# Mutational analysis of a nanobody designed against NusB

The nanobody covered a largely helical surface of NusB, a transcription antitermination protein from Bacillota, where exposed aromatic side chains lay among basic ones. All structures and binding effects described here were computed, and experiments might show otherwise.

Target sequence: MSRRIARDSAYKLIFEYLFRKERDGFTLDIVCADSNITQADKNYIQTVYDGVIDHFDELVELISSCTTGFNPERIFRPDLAALLLAAYEMKYMDDIPMPVSVSEVLELVKSYSTEKSAAFVNGVLAGVYKKLEA

Starting nanobody: QVKLEESGGGLVQAGGSLRLSCAASGSTSSLNDMGWFRQAPGKEREFVADISTSSDITYYADSVKGRFTIYRDNYKNTVYLQMNSLKPEDTAVYYCNAFSLSRGRNYWGQGTQVTVSS

The predicted pose of the binder on its target:
């Protein structure tokens, strides 16, 4: 099972969190009950979902600091969910190289996308990458 | 404060069409996007469609792609959901939603019933 499917699931859960603004254990349980998902994928989905929620304000601040020339209040919510997922992976998941997080999230954005969204997400993540390299 | 008022719901036969409207009033300048959720009896509220308030970029749930279209009017305070090729499984209360990142808040309408008969 590729991590790509698990990222897609985590993305959708993060996106729904942006509408609910509360942790949804029921939807997470449904996703994780799918017999086609390995235990490693379930652990990934759980870790990223909880991690984004637990670090939400910090991750939003990191993302906002990298949106040069763009008002953070205008970030399209599906793009914000992709940015939150990538930023969490890049900052907190040492087993994933940061360029992999960027490239996989850009593929995710392209799957629902416009070229405008993908370019925006790429620019923000380049800034996040530079800040985290220290 | 932001207030959202839905309209346009009703009873329609399968294969038919409806257009939902959501009018936003109040402090709307900080909204990132507006969209639609729906909730069928005994089910969780689920995402339907979303549109950016600044760029008109759209995002759809897989179950409605190709059948539903979200768009905004020229004055940008009203969002529409054109629902075509309706199915009985589209039967739900449809809720308008607006999101403001700067305020850390979602705003919800009261909902409008859509019933699709076979």

Numbering is sequential along each chain and follows no antibody scheme. Target residues are marked "NusB"; all others belong to the nanobody.

Initially, D33 (CDR1) and D50 (CDR2) formed salt bridges with NusB R77, which also hydrogen-bonded to N97 and N106 (CDR3). Much of CDR2 gathered around NusB F76, while framework residues F37, F47 and W108 covered NusB F15 and F19. Each design was made from the best so far, termed the baseline, and compared with it.

1. T53Y+Y59L+L101T was predicted to be strongly deleterious and was discarded. No reliable complex was obtained. In CDR2, T53 had only grazed NusB R74, but Y59 had rested against NusB F15, F76, P78 and Y112. L101 in CDR3 had met NusB V60 and L80. Shrinking both probably sacrificed nonpolar contact, although the individual effects were not separated.

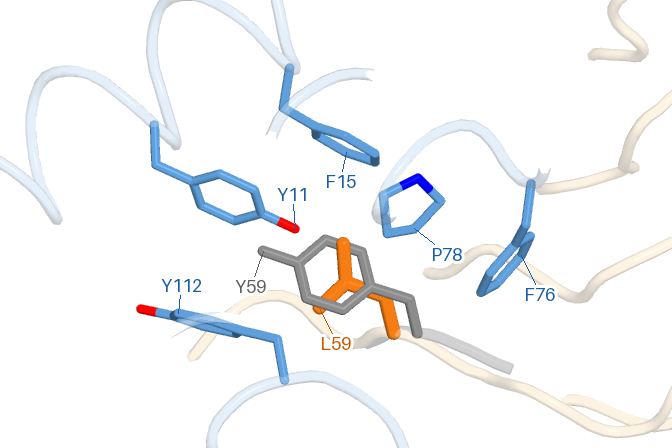
Y59L beside NusB F15, F76, P78 and Y112, with the old side chain in gray, the new one in orange and target residues in blue. In every panel, a dashed line is a polar contact in that particular model; only those that persist from model to model count as bonds in the text.

2. With D50E+G104Y, predicted affinity fell sharply, and the baseline stood. D50 had touched NusB F76 and paired with R77 of NusB, while G104 in CDR3 had scarcely reached NusB K21. Both mutations added bulk, but without a dependable model of the complex the loss could not be traced to either.

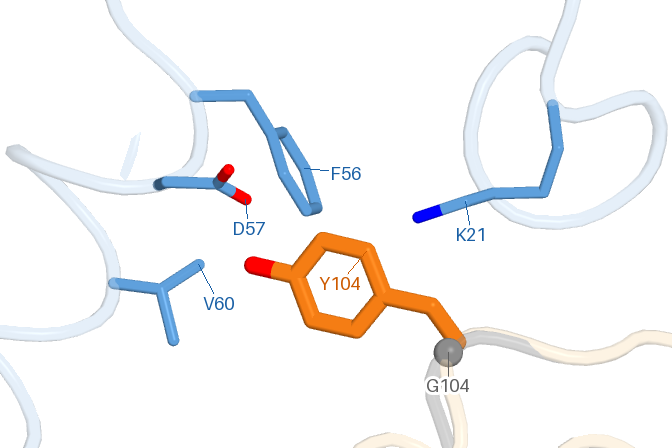
G104Y, overlaid on the baseline pose, near NusB K21, F56, D57 and V60.

3. D50E+I57M was predicted to impair binding and was not kept. The longer E50 retained the salt bridge to NusB R77 and also reached NusB P78, and the L31 backbone gained a hydrogen bond to NusB R74. In CDR2, M57 stayed against NusB F76 but lacked the isoleucine's contact with NusB K116. These contacts did not clearly explain the decline.

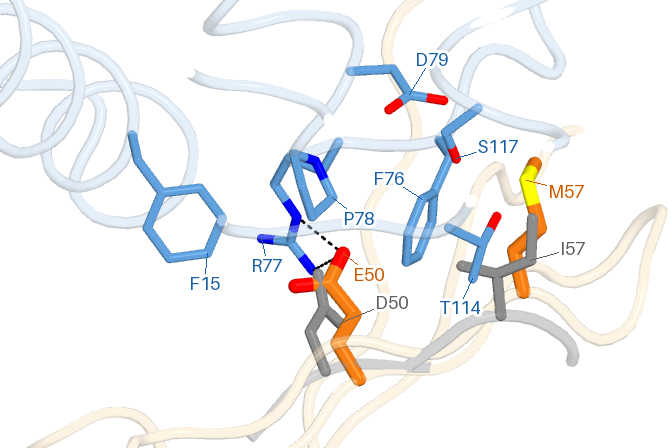
D50E and I57M with NusB F76, R77, P78 and S117.

4. I57M+Y59F was favored by the calculation and became the baseline. M57 remained on NusB F76 and exchanged NusB K116 for S117. F59 preserved the tyrosine's contacts with NusB F15, F76, P78 and Y112. The ring thus appeared sufficient, and removing its hydroxyl may have suited this largely nonpolar patch, though Y59F was not tested alone.

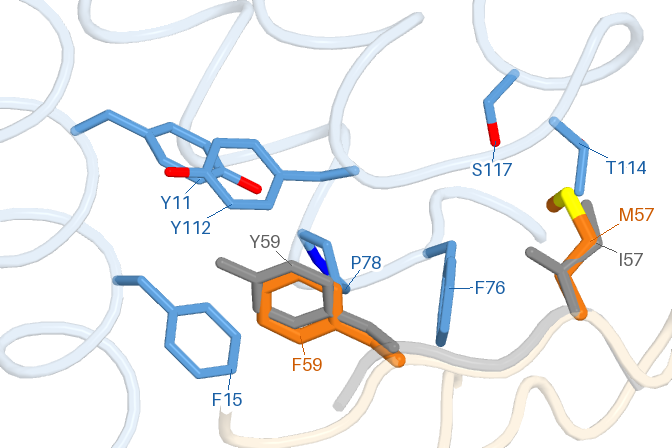
Y59F and I57M among NusB F15, F76, P78, Y112 and S117.

5. S54A+N97D was predicted to be neutral, leaving the baseline unchanged. A54 in CDR2 sat closer against NusB R74 than the serine had. D97 replaced a hydrogen bond to NusB R77 with a salt bridge and touched NusB F19. However, N106 lost its hydrogen bond to that arginine and D50 its contact with NusB F76, so gains and losses may have cancelled.

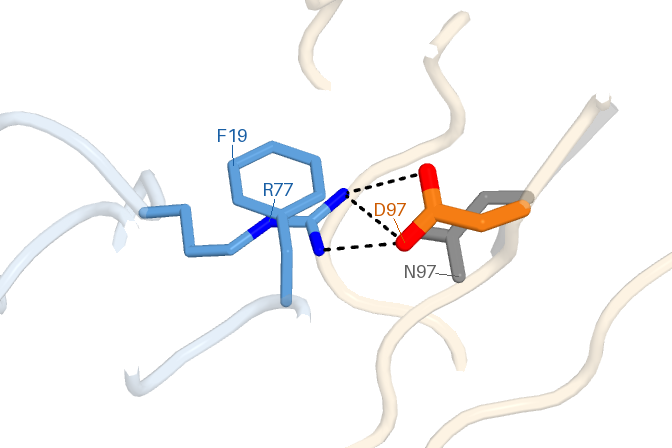
N97D next to NusB F19 and R77.

6. L31Y+S102W was predicted to bind far more weakly and was dropped. L31 (CDR1) and S102 (CDR3) had each brushed NusB E73. The variant could not be placed reliably, perhaps because this edge of the interface lacked room for both large rings.

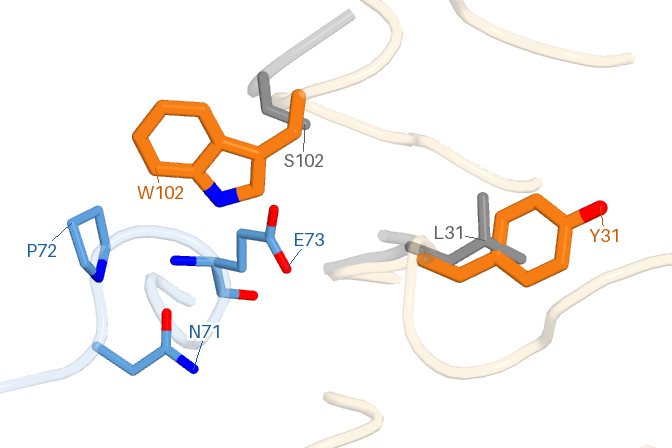
S102W and L31Y, overlaid on the baseline pose, near NusB N71, P72 and E73.

7. N32R+I51W+M57F+N106Y was strongly disfavored by the calculation and was rejected. The nanobody adopted a different pose. In CDR1, R32 lay against NusB F76, without the asparagine's hydrogen bonds to the backbone of NusB E73 and I75. W51 in CDR2 lost even a marginal contact with NusB F76, and F57 moved to NusB K12 and Y112. Y106 engaged NusB R77 but gave up NusB L18 and F19. The larger side chains together probably did not fit the original arrangement.

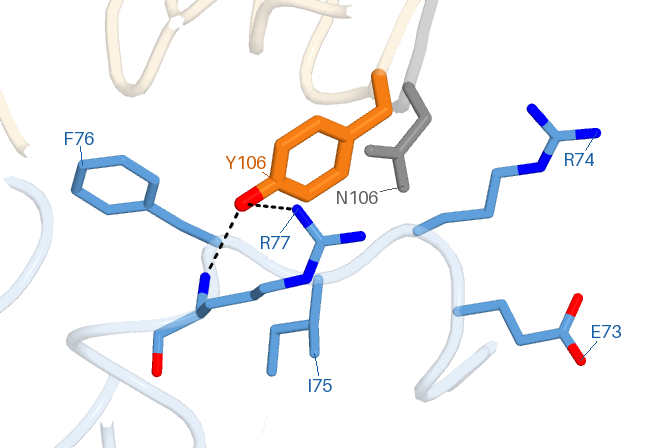
N106Y near NusB F76 and R77, with the previous nanobody overlaid on the new pose.

8. For D50S+L101Y, the calculation indicated a steep drop in affinity, and neither mutation was retained. No credible pose emerged. Serine lacks the charge with which D50 had paired with NusB R77, and tyrosine may have been too large for the leucine's place against NusB V60 and L80.

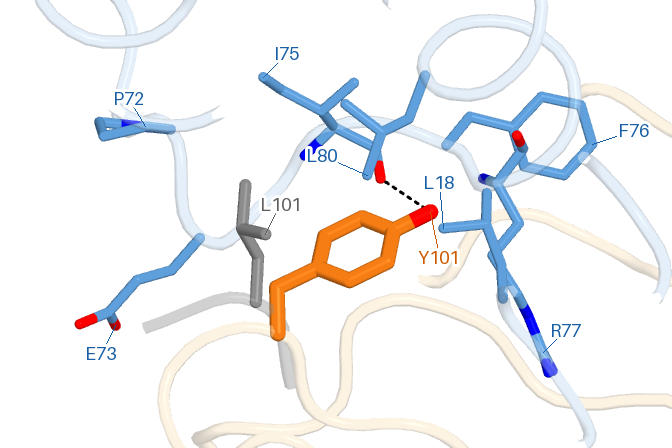
L101Y with NusB L18, I75, R77 and L80.

9. D50E+S52N+G104Y+N106D was predicted to improve binding, and all were carried forward. E50 kept the salt bridge to NusB R77. N52 in CDR2 stayed on NusB F76 and added a hydrogen bond to the NusB R74 backbone, while T53 also bonded to that residue. Y104 lay against NusB K21 and F56, which glycine could not cover. D106 traded the asparagine's contacts for salt bridges to NusB K21 and R77, although D33 lost its own bridge to the arginine.

Because D50E+G104Y had been strongly disfavored in design 2, the effect of this pair evidently depended on context. S52N, N106D or the mutations inherited from design 4 may have accommodated it.

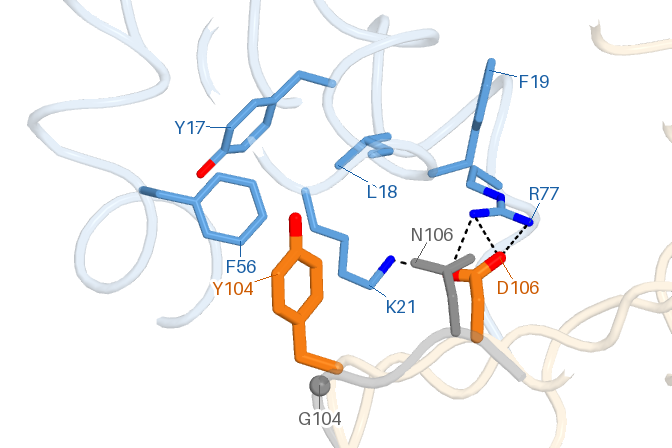
N106D and G104Y beside NusB K21, F56 and R77.

10. F59E+L101I was predicted to impair binding severely, so design 9 remained the baseline. The complex was not modelled with confidence. Glutamate replaced the ring that had met NusB F15, F76, P78 and Y112, and a charge there was the likelier liability. The altered branching of I101 near NusB L80 could also have contributed.

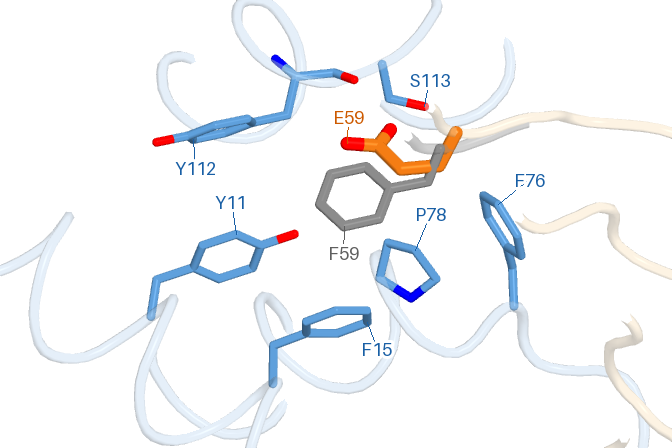
F59E among NusB F15, F76, P78 and Y112.

11. After N32Y+E50D+Y104E, predicted affinity fell far below the baseline, which was kept. No trustworthy pose was found. The mutations removed the amide of N32, which had bonded to the NusB I75 backbone, and the ring covering NusB K21 and F56. They also shortened the acid facing NusB R77, though aspartate had served there in earlier baselines.

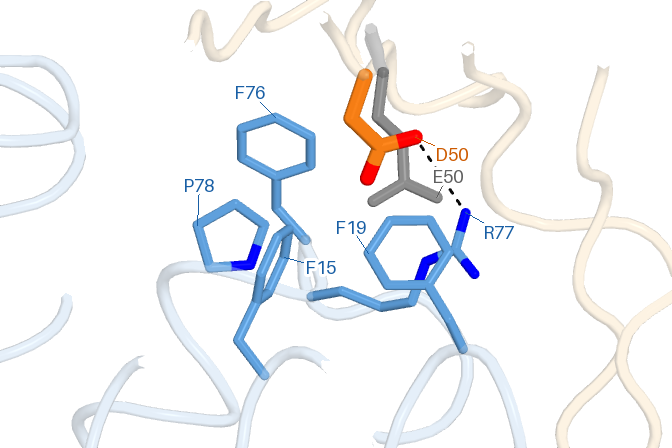
E50D near NusB F76, R77 and P78.

12. D33G+N52F+S54N+F59R was predicted to be highly deleterious and was set aside. Its placement was uncertain. D33 and N52 had flanked NusB F76 and bonded to the backbone of NusB R77 and R74, respectively, whereas S54 was peripheral. Losing these polar side chains while putting a charge into the nonpolar site of F59 plausibly undermined the center of the interface.

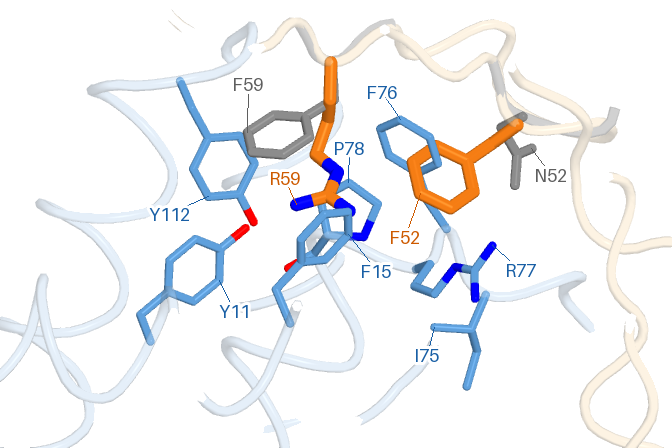
F59R and N52F, overlaid on the baseline pose, near NusB F15, F76, P78 and Y112.

13. The calculation strongly disfavored S29L+N32E+F99P, and the baseline was unchanged. It gave no convincing complex. S29 in CDR1 had barely reached NusB R74. Unlike N32, glutamate cannot donate a side-chain hydrogen bond to the NusB I75 backbone. Proline removed the ring lying along NusB R77 and may have distorted CDR3.

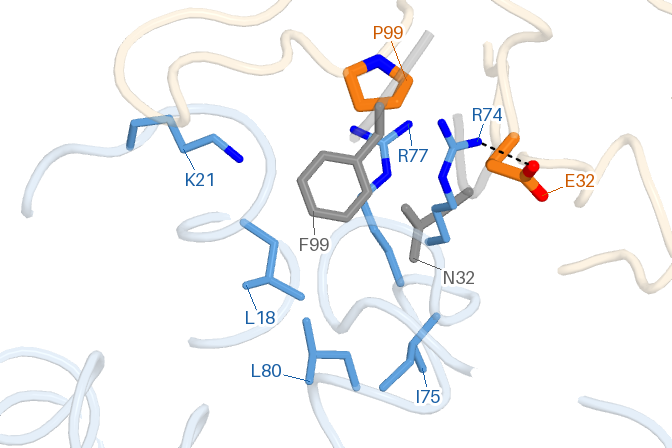
F99P and N32E with NusB R74, I75, R77 and L80.

14. N52T+S54T+N97Y+L101K was predicted to bind much more weakly and was not adopted. The binding mode was unresolved. S54 had contributed little contact, but N52 had bonded to the NusB R74 backbone and N97 to NusB R77. Those bonds were probably disrupted, and lysine brought a charge to the leucine's nonpolar contact with NusB L80.

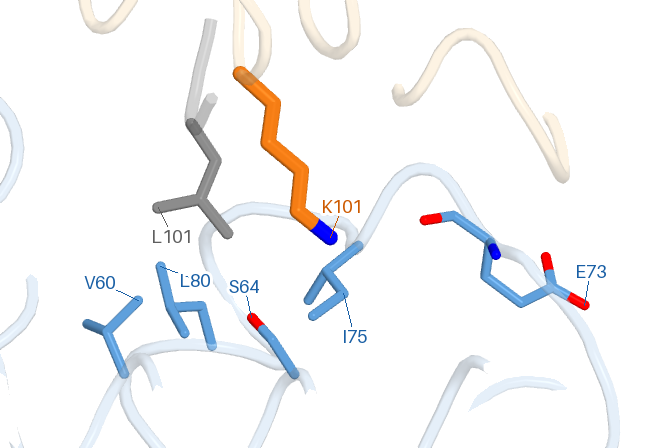
L101K, overlaid on the baseline pose, near NusB V60, I75 and L80.

15. N52I+T58I caused a large fall in predicted affinity and was discarded. No pose could be assigned reliably. T58 in CDR2 had only skimmed NusB F76 and Y112. The side chain of I52 could not reproduce the hydrogen bond to the NusB R74 backbone, a plausible but unisolated cause.

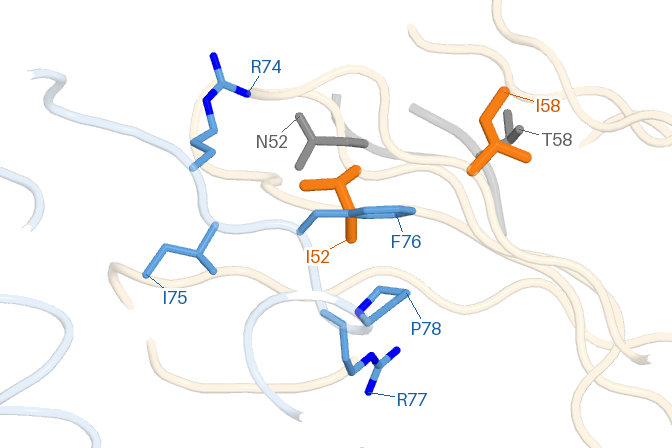
N52I and T58I, overlaid on the baseline pose, beside NusB R74, F76 and P78.

16. With T53S+S54K+R105H, predicted affinity rose, and this design became the baseline. S53 lost the threonine's hydrogen bond to NusB R74, but K54 settled against that residue. H105 in CDR3, like the arginine, hardly touched NusB K21. N32 shifted from NusB R74 to E73 and bonded to the NusB P72 backbone, and the framework R45 backbone bonded to NusB R20. These indirect adjustments may have mattered more than the new side chains' own contacts.

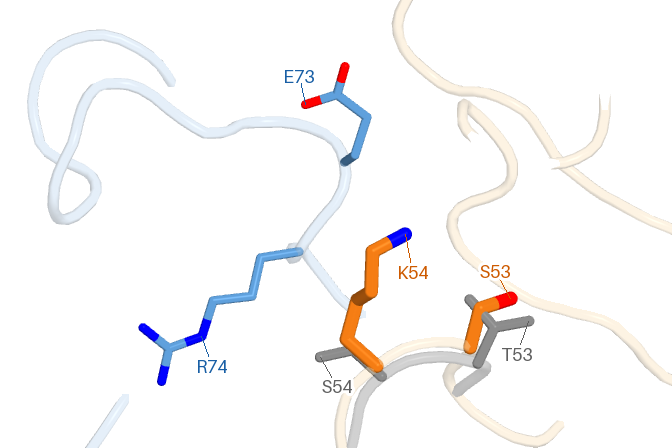
S54K and T53S near NusB E73 and R74.

Design 16 was the best overall, with a confidently modelled interface and far tighter predicted binding than the starting nanobody. It carried D50E+S52N+T53S+S54K+I57M+Y59F+G104Y+R105H+N106D.

Final nanobody: QVKLEESGGGLVQAGGSLRLSCAASGSTSSLNDMGWFRQAPGKEREFVAEINSKSDMTFYADSVKGRFTIYRDNYKNTVYLQMNSLKPEDTAVYYCNAFSLSRYHDYWGQGTQVTVSS

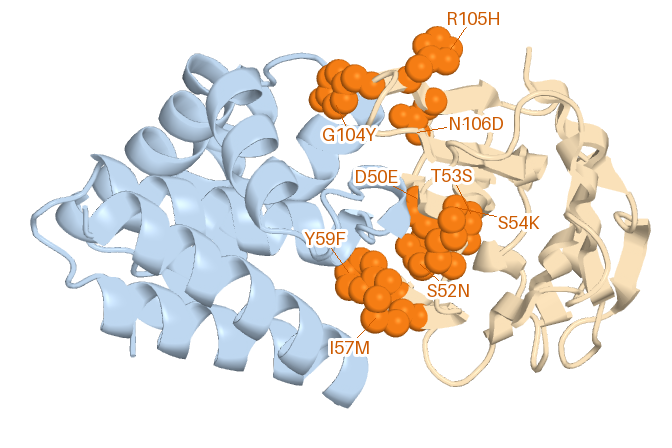
The final complex, with NusB in pale blue, the nanobody in pale orange and side chains differing from the start as orange spheres.

On this surface, the predictions favored acidic and polar partners for NusB R77, supplied by E50, N97 and D106, with the last also pairing with NusB K21. They favored compact hydrogen-bonding residues, N32 and N52, along the backbone of NusB P72 to I75. Nonpolar coverage came from an aromatic ring at 59 against NusB F15, F76, P78 and Y112, a flexible M57 nearby, F99 and L101 against NusB L80, and framework F37 and F47 over NusB F19. Y104 extended this coverage to NusB F56, but was favored only in combination with D106 and other changes.

The calculations disfavored designs that placed charge at 59 or 101, otherwise replaced L101, removed the acid at 50, substituted N32 or N52, or put large rings at both 31 and 102. Since mutations were always made in groups, these predicted preferences apply most securely to the combinations tested.